Engineer: The target is the glycan binding protein Y3-like domain-containing protein from Exidia glandulosa HHB12029, possibly just one domain of it: MRVLLISCVITLGLFVRGTRAGCFGGNGQVLDCSAHIDPFCTTQTTAFAAGDTLHACYGQEGHRCDLMTQNLGTANTSKFNDCVTAMNLMQIQCNGMGGTFQVGNFLYTYDPNSPTCALLD

The starting nanobody, numbered sequentially, is: QVQLVESGGRLVQTGGSLRLSCAASGDISSIYYMGWFRQAPGKEREFVAAISTDVRIIYYADSVAGRFTISRDNAKNTVALQMNSLKPEDTAIYYCAANTREDLGEDWDYWGQGTQVTVSS

Co-folded model of the target and the binder:
């Protein structure tokens, strides 16, 4: 079970880039999701309305990688390099547990998880 | 009623690439997800990939994540499956499917007739 216990930089500061990953704690799945970062960040070619979220689930050996982008501000476009930078920081800094990281108005989530991508909820 | 027509299946060598396409027609305004399933001889049908019609939710099965990419055409009536790094284990009849419900079960509402993909050594 993943618990979002930290959120050191959850800001609506539209002009301030976050510099810290908010790593997930608890009994999270340790999994390397780095192969999905570039494909995921490439899918963000259209503008996000305020509050919009893009979610991709990548199945991986009985587990999954949940990658997400959420717009916390007014309508805008997520930049490829911001997405890749945020995802790589979480991959490196969160010891495989995943986390969230905000760049400008966009919150990025890198979430190694279990079980594999479910067709049923 | 919705009609789904797959195309693009053929014989390809291991390590090769192939792009499948699926065209939807009829009463398509009710479709929430489009996706791909496959069935190898003597095996049960298995989920491959799905995409919501607004392109906000994307799912990949464990066996194909990182190698296959699902995408939706600007016309909204067509979904594609780009298949890279093909393996003999990818040999199957590939079915396009569409679902009108938000839940992702294996009993989708509409099915194509299938297109054969064969990956040789």
């Amino acid at each position: 079970m993943r618990v979002l216990l930290i959120s050191c930089v959850i800001t609506l500061g539209l002009f301030v880039r976050g510099t810290r990953a908010g790593c997930f704690g608890g009994n999270g799945q340790v999994l390397d999701c780095s192969a999905h970062i570039d494909p995921f960040c490439t899918t963000q070619t259209t503008a996000f309305a305020a509050g919009d979220t893009l979610h991709a689930c990548y199945g991986q050996e009985g587990h999954r990688c949940d990658l997400m982008t959420q717009n916390l501000g007014t309508a805008n476009t997520s930049k490829f390099n911001d997405c890749v930078t945020a995802m790589n920081l979480m991959q490196i800094q969160c010891n495989g547990m995943g986390g969230t990281f905000q760049v400008g108005n966009f919150l990025y989530t890198y979430d190694p998880n279990s079980p594999t991508c479910a067709l049923l909820d | 009623q919705v009609q789904l027509v797959e195309s693009g299946g053929r014989l390809v060598q291991t390590g090769g690439s192939l792009r499948l396409s699926c065209a939807a027609s009829g009463d398509i305004s009710s479709i929430y997800y489009m996706g791909w399933f496959r069935q190898a001889p003597g095996k049960e049908r298995e989920f491959v990939a799905a995409i919501s019609t607004d392109v906000r939710i994307i799912y990949y099965a464990d066996s194909v994540a990182g190698r296959f990419t699902i995408s939706r055409d600007n016309a909204k009536n067509t979904v594609a499956l780009q298949m890279n790094s093909l393996k003999p284990e990818d040999t199957a009849i590939y079915y396009c499917a569409a679902n009108t419900r938000e839940d992702l079960g294996e009993d989708w509402d509409y099915w194509g007739q299938g297109t054969q993909v064969t990956v040789s050594s």

Analyst: All structures and binding outcomes here are computed predictions, not measurements.

Engineer: What happens with Ile58→Phe in the nanobody's CDR2 and Glu106→Asp in CDR3?

Analyst: The predicted effect is positive, and this becomes the working design. Phe58 keeps isoleucine's backbone hydrogen bonds to target His55 and Cys57 and its contact with Ala56, while also reaching Leu54. Asp106 loses a faint contact with target Leu119. The ring plausibly covers more of the target's strand, though neither mutation is tested alone.

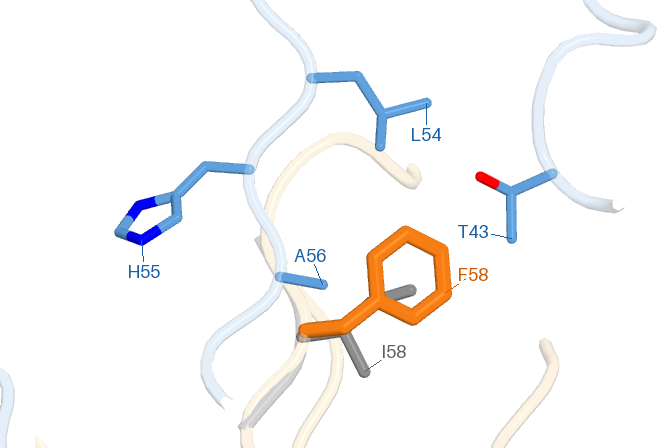
Ile58→Phe beside target Leu54, His55 and Ala56, with the old side chain gray, the new one orange and target residues blue. Each close-up shows one of several predicted models, with close polar atoms joined by dashes; the text goes by what most predictions agree on, which may be fewer bonds.

Engineer: What about Val55→Arg and Phe58→Leu in CDR2, with Asp106→Glu?

Analyst: The modelled interaction gets weaker. Leu58 retains the backbone bonds but no longer reaches target Leu54, which Arg55 only grazes. Position 106 stays off the target. Losing the ring may be the cost.

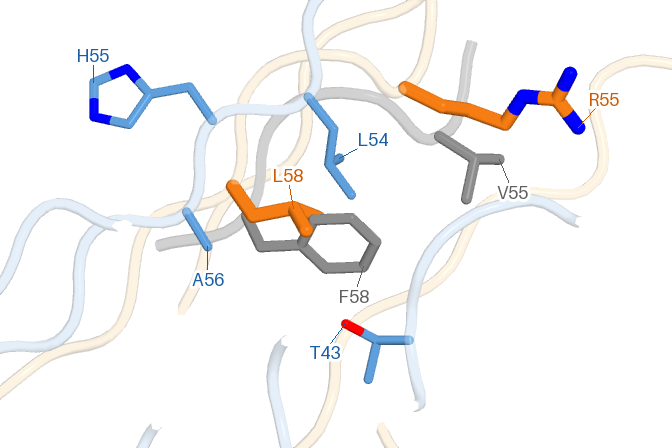
Phe58→Leu and Val55→Arg near target Leu54, His55 and Ala56.

Engineer: And Arg56→His in CDR2, with Glu102→Tyr and Leu104→Trp in CDR3?

Analyst: That is far less likely to bind, by the model, which finds no reliable placement for it. In the working design, Arg56 forms a salt bridge with target Asp52, Leu104 rests against target Leu119, and Glu102 has no lasting contact. Histidine is shorter and mostly uncharged, while tryptophan adds bulk, so either could be responsible.

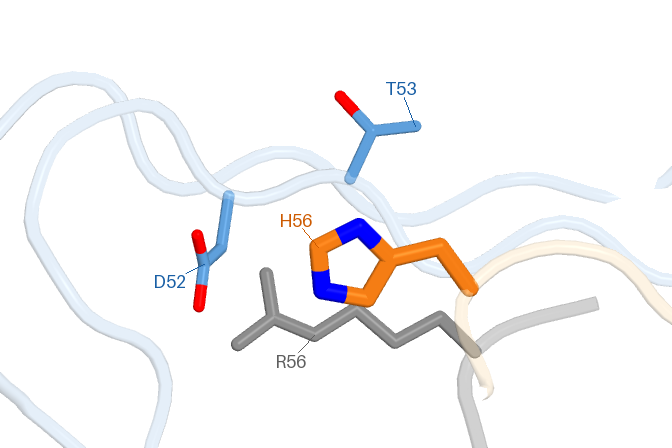
Arg56→His near target Asp52 and Thr53.

Engineer: How do Ile57→Tyr and Phe58→Met in CDR2 fare with Asp103→Leu in CDR3?

Analyst: They score far below the working design. Tyr57 lies against target His55, which isoleucine only brushes, Met58 keeps the same partners as phenylalanine, and position 103 stays out of contact. The contacts do not explain the drop.

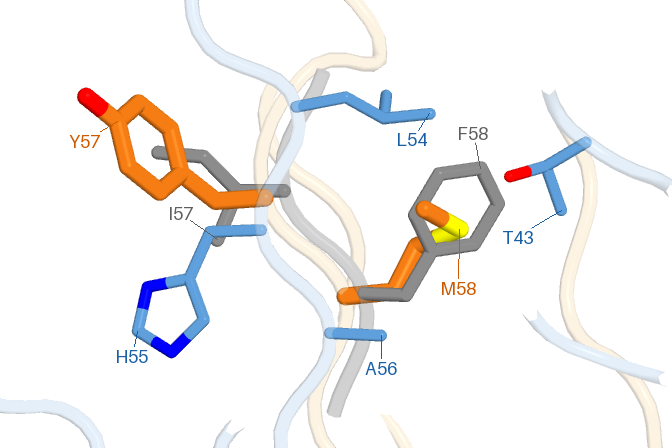
Phe58→Met and Ile57→Tyr beside target Leu54, His55 and Ala56.

Engineer: Suppose we take Ile28→Leu in CDR1 and Gly105→Arg in CDR3.

Analyst: The predicted effect is neutral, so the working design stays. Position 28 is clear of the target either way. Arg105 meets target Leu120, a contact glycine lacks, but its charge finds no partner.

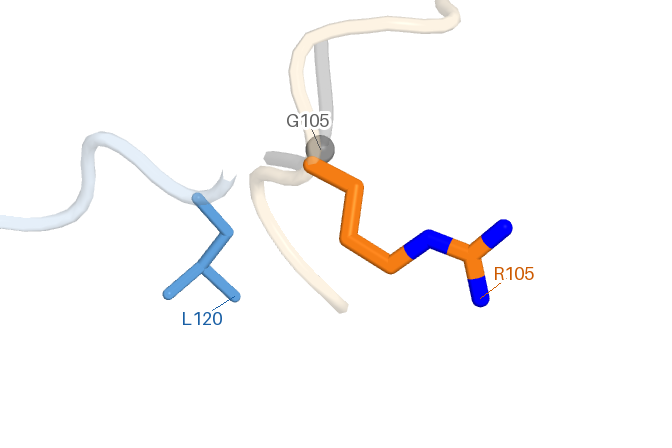
Gly105→Arg next to target Leu120.

Engineer: What do Tyr33→Leu in CDR1 and Glu102→Leu in CDR3 do?

Analyst: Together they are expected to hurt. Neither original residue holds the target, whereas Leu102 settles against target Leu119 and Leu33 skims it. The nanobody's Leu104 also gains a contact with target Ala118. These additions do not account for the decline, but they show that more nonpolar contact need not improve a design.

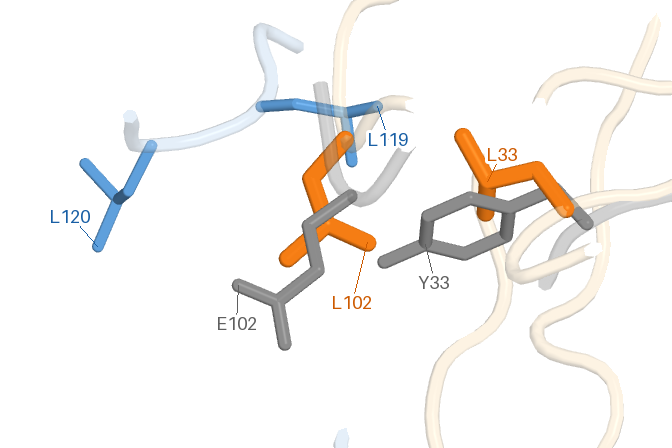
Glu102→Leu and Tyr33→Leu near target Leu119 and Leu120.

Engineer: And Tyr33→Phe with Tyr59→Leu in CDR2?

Analyst: This design scores below the working one. Position 33 remains off the interface. Tyr59 sits against target Cys57 and Leu119, linking the strand to the C-terminal loop, while leucine hardly reaches either. The smaller side chain probably leaves that junction underfilled.

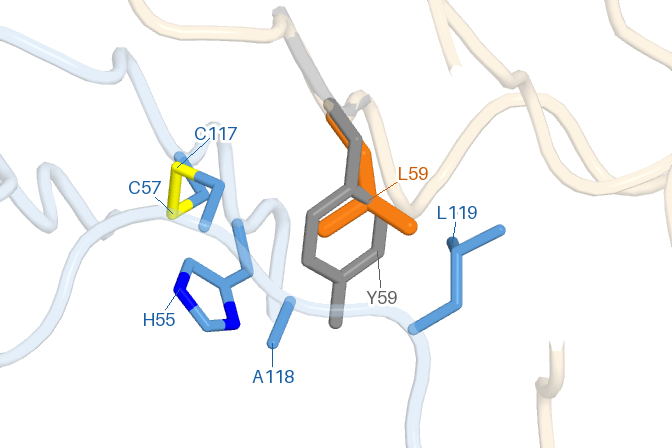
Tyr59→Leu among target Cys57, Cys117 and Leu119.

Engineer: What comes of Ile57→Thr and Asp103→Ser?

Analyst: The modelled interaction gets stronger, and both mutations join the working design. Thr57 brushes target His55 just as isoleucine does, and neither residue at 103 makes a steady contact, so the contacts offer no explanation. Removing a negative charge near the target's acidic tail might help, but the earlier design with Leu103 also removes it and fares poorly.

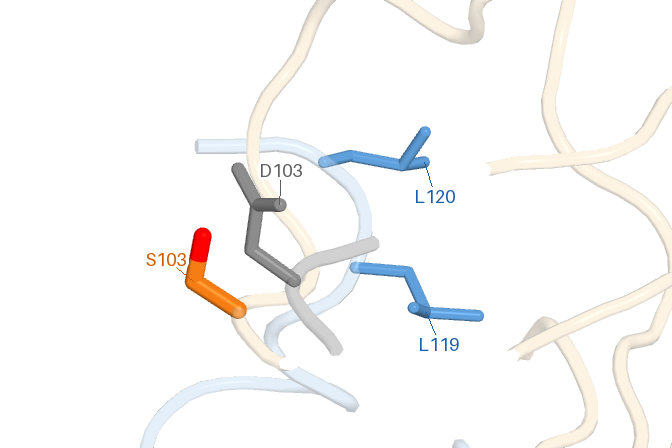
Asp103→Ser near target Leu119 and Leu120.

Engineer: How about Phe58→Leu, Tyr59→Ala and Asp106→Ala?

Analyst: The predicted effect is negative. Leu58 again misses target Leu54, and Ala59 keeps only traces of tyrosine's contacts with target Cys57 and Cys117. The nanobody's framework Asp62 loses hydrogen bonds to target Gln60 and Thr116. Ala106 grazes target Asp121 and nanobody Gly105 gains a backbone bond to target Leu120, apparently too little to offset losing both rings.

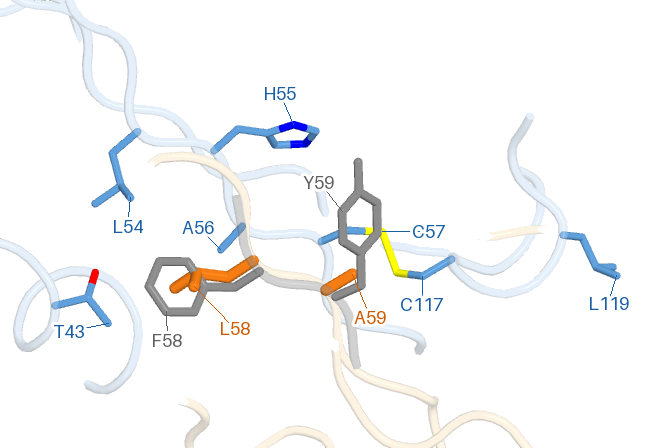
Phe58→Leu and Tyr59→Ala near target Leu54, Ala56, Cys57 and Cys117.

Engineer: What about Ala50→Phe in CDR2, with Gly105→Leu and Asp106→Asn?

Analyst: These are expected to hurt badly, and no trustworthy complex emerges. None of the three original residues has a lasting hold on the target. The larger side chains might crowd the interface or reshape the nanobody's loops, but the cause is unresolved.

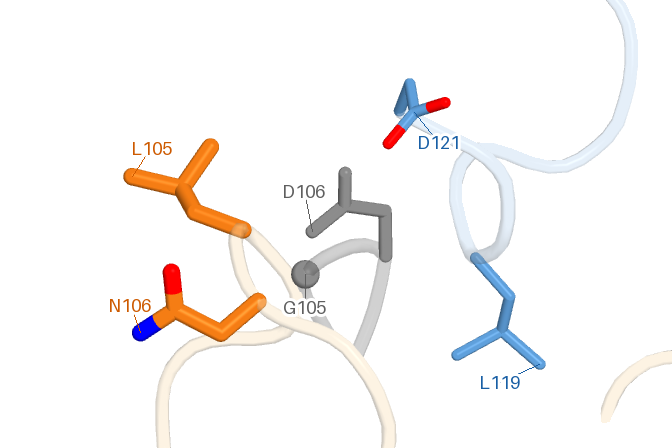
Gly105→Leu and Asp106→Asn near target Leu119 and Asp121, with the variant laid onto the earlier design's pose.

Engineer: And Ser30→Asn in CDR1, with Val55→Lys and Asp106→Glu?

Analyst: That scores about level with the working design, which stays as it is. Positions 30 and 106 remain out of contact, and Lys55, like valine, only skims target Leu54. All three seem peripheral.

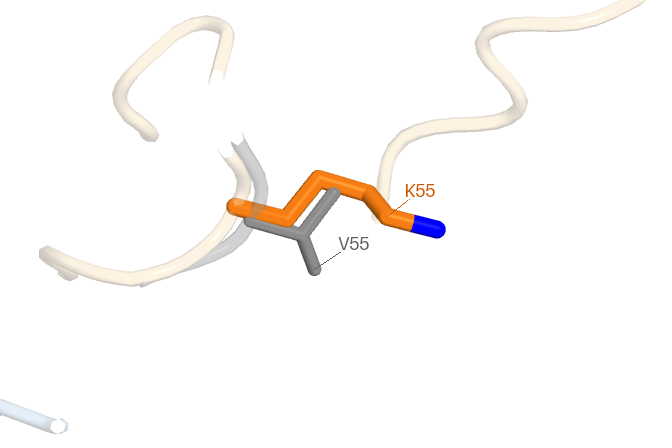
Val55→Lys, with no target residue close enough to be drawn.

Engineer: What happens with Arg56→Gln and Gly105→Met?

Analyst: The design is much less likely to bind, by the model, and its position on the target is uncertain. Gly105 has no steady contact to lose, but neutral glutamine cannot reproduce Arg56's salt bridge to target Asp52. Both replacements of Arg56 coincide with the loss of a reliable complex, suggesting arginine matters, although Met105 could contribute here.

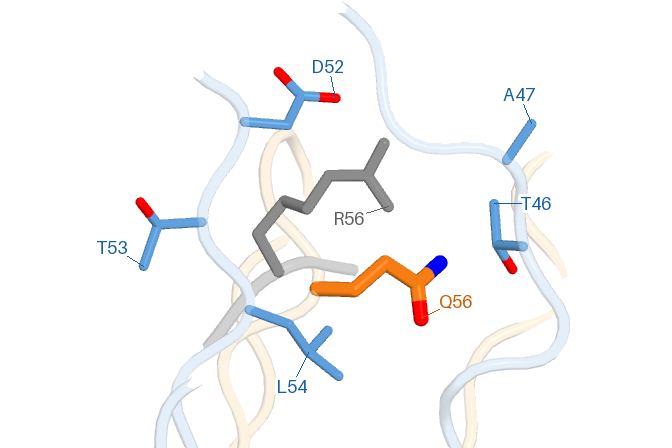
Arg56→Gln near target Thr46, Asp52 and Leu54, with the variant laid onto the earlier design's pose.

Engineer: How do Val55→Leu and Leu104→Phe fare?

Analyst: The modelled interaction weakens. Position 55 still just grazes target Leu54. Leu104 has no persistent contact in this working design, while Phe104 leans on target Ala118. That gain does not explain the outcome, though a large ring may sit awkwardly in CDR3, which would also fit the design with Trp104.

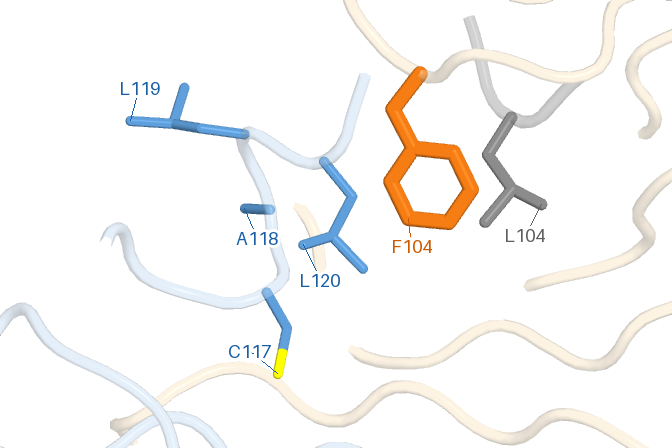
Leu104→Phe beside target Ala118, Leu119 and Leu120.

Engineer: What about Ser52→Arg and Thr53→Val in CDR2, with Gly105→Arg?

Analyst: The predicted effect is positive, and all three enter the working design. Positions 52 and 53 stay off the target, but Arg105, unlike glycine, lies along target Leu119 and forms a salt bridge with Asp121. The nanobody's Arg56 gains a hydrogen bond to target Thr46 and contacts with Phe48 and Leu54. Meanwhile, its Phe58 loses target Ala56, and its Asp62 loses a bond to target Gln60.

The new charge pair plausibly helps. Yet the earlier design with Arg105 shows neither that bridge nor a gain, so the benefit probably depends on the surrounding mutations.

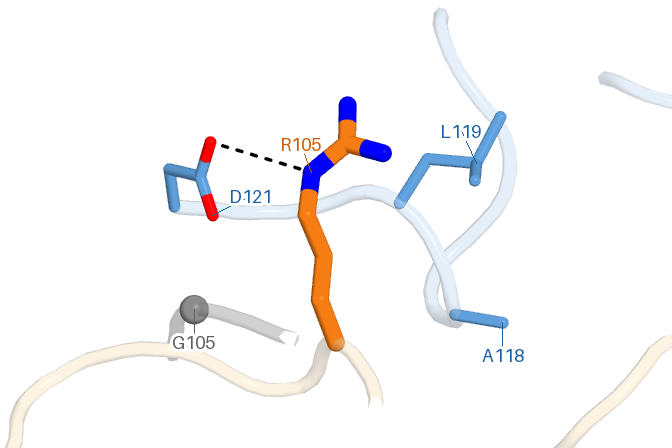
Gly105→Arg near target Ala118, Leu119 and Asp121, with the old binder laid onto the new pose.

Engineer: And Thr57→Val with Arg105→Tyr?

Analyst: This scores far below the working design. Val57 rests against target His55 as threonine now does, but lacks the hydroxyl. Tyr105 still touches target Leu119 and Asp121 without forming a salt bridge. The lost charge is a likely cause, though valine may share the blame.

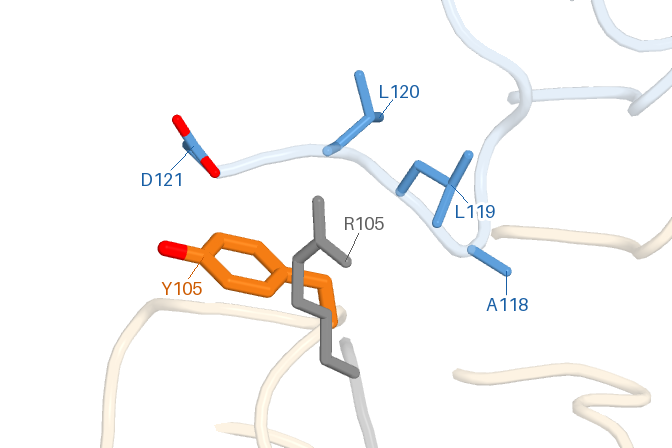
Arg105→Tyr beside target Leu119, Leu120 and Asp121.

Engineer: Which design comes out best overall?

Analyst: The one carrying Ser52→Arg, Thr53→Val, Ile57→Thr, Ile58→Phe, Asp103→Ser, Gly105→Arg and Glu106→Asp. It scores far above the start, with a confidently predicted interface.

Its sequence is: QVQLVESGGRLVQTGGSLRLSCAASGDISSIYYMGWFRQAPGKEREFVAAIRVDVRTFYYADSVAGRFTISRDNAKNTVALQMNSLKPEDTAIYYCAANTRESLRDDWDYWGQGTQVTVSS

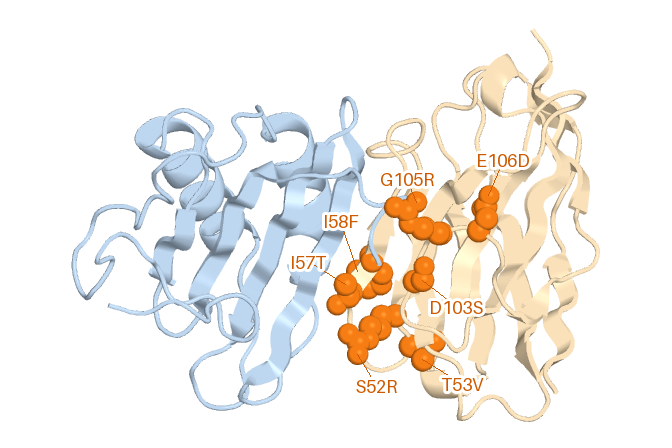
The whole final complex, with the target pale blue, the binder pale orange and side chains that differ from the start as orange spheres.

Engineer: So what does this target want from a binder?

Analyst: The predictions favor gripping two regions. Along the target's strand, nanobody residues 56, 58 and 60 make backbone hydrogen bonds to His55, Cys57 and Gly59. The preferred side chains are a long, positive arginine at 56, small polar threonine at 57, and rings at 58 and 59. Phe58 covers target Leu54, while Tyr59 spans target Cys57, Cys117 and Leu120. In the best design, Arg56 engages target Thr46, Phe48 and Leu54 instead of Asp52, so its value probably goes beyond one salt bridge. The framework adds Tyr60 and Ala65 against target Tyr58, and Asp62 bonding to target Glu61, Gly62 and Thr116, though these positions are never varied.

At the target's C-terminal loop, the predictions favor nanobody Leu104 against Leu120, with polar Ser103 and positive Arg105 both engaging Asp121. Framework Phe47 meets target Ala118.

They argue against replacing Arg56, removing the rings at 58 or 59, and putting aromatic residues at 104 or bulky uncharged ones at 105. Since every design changes several residues together, these preferences remain inferences.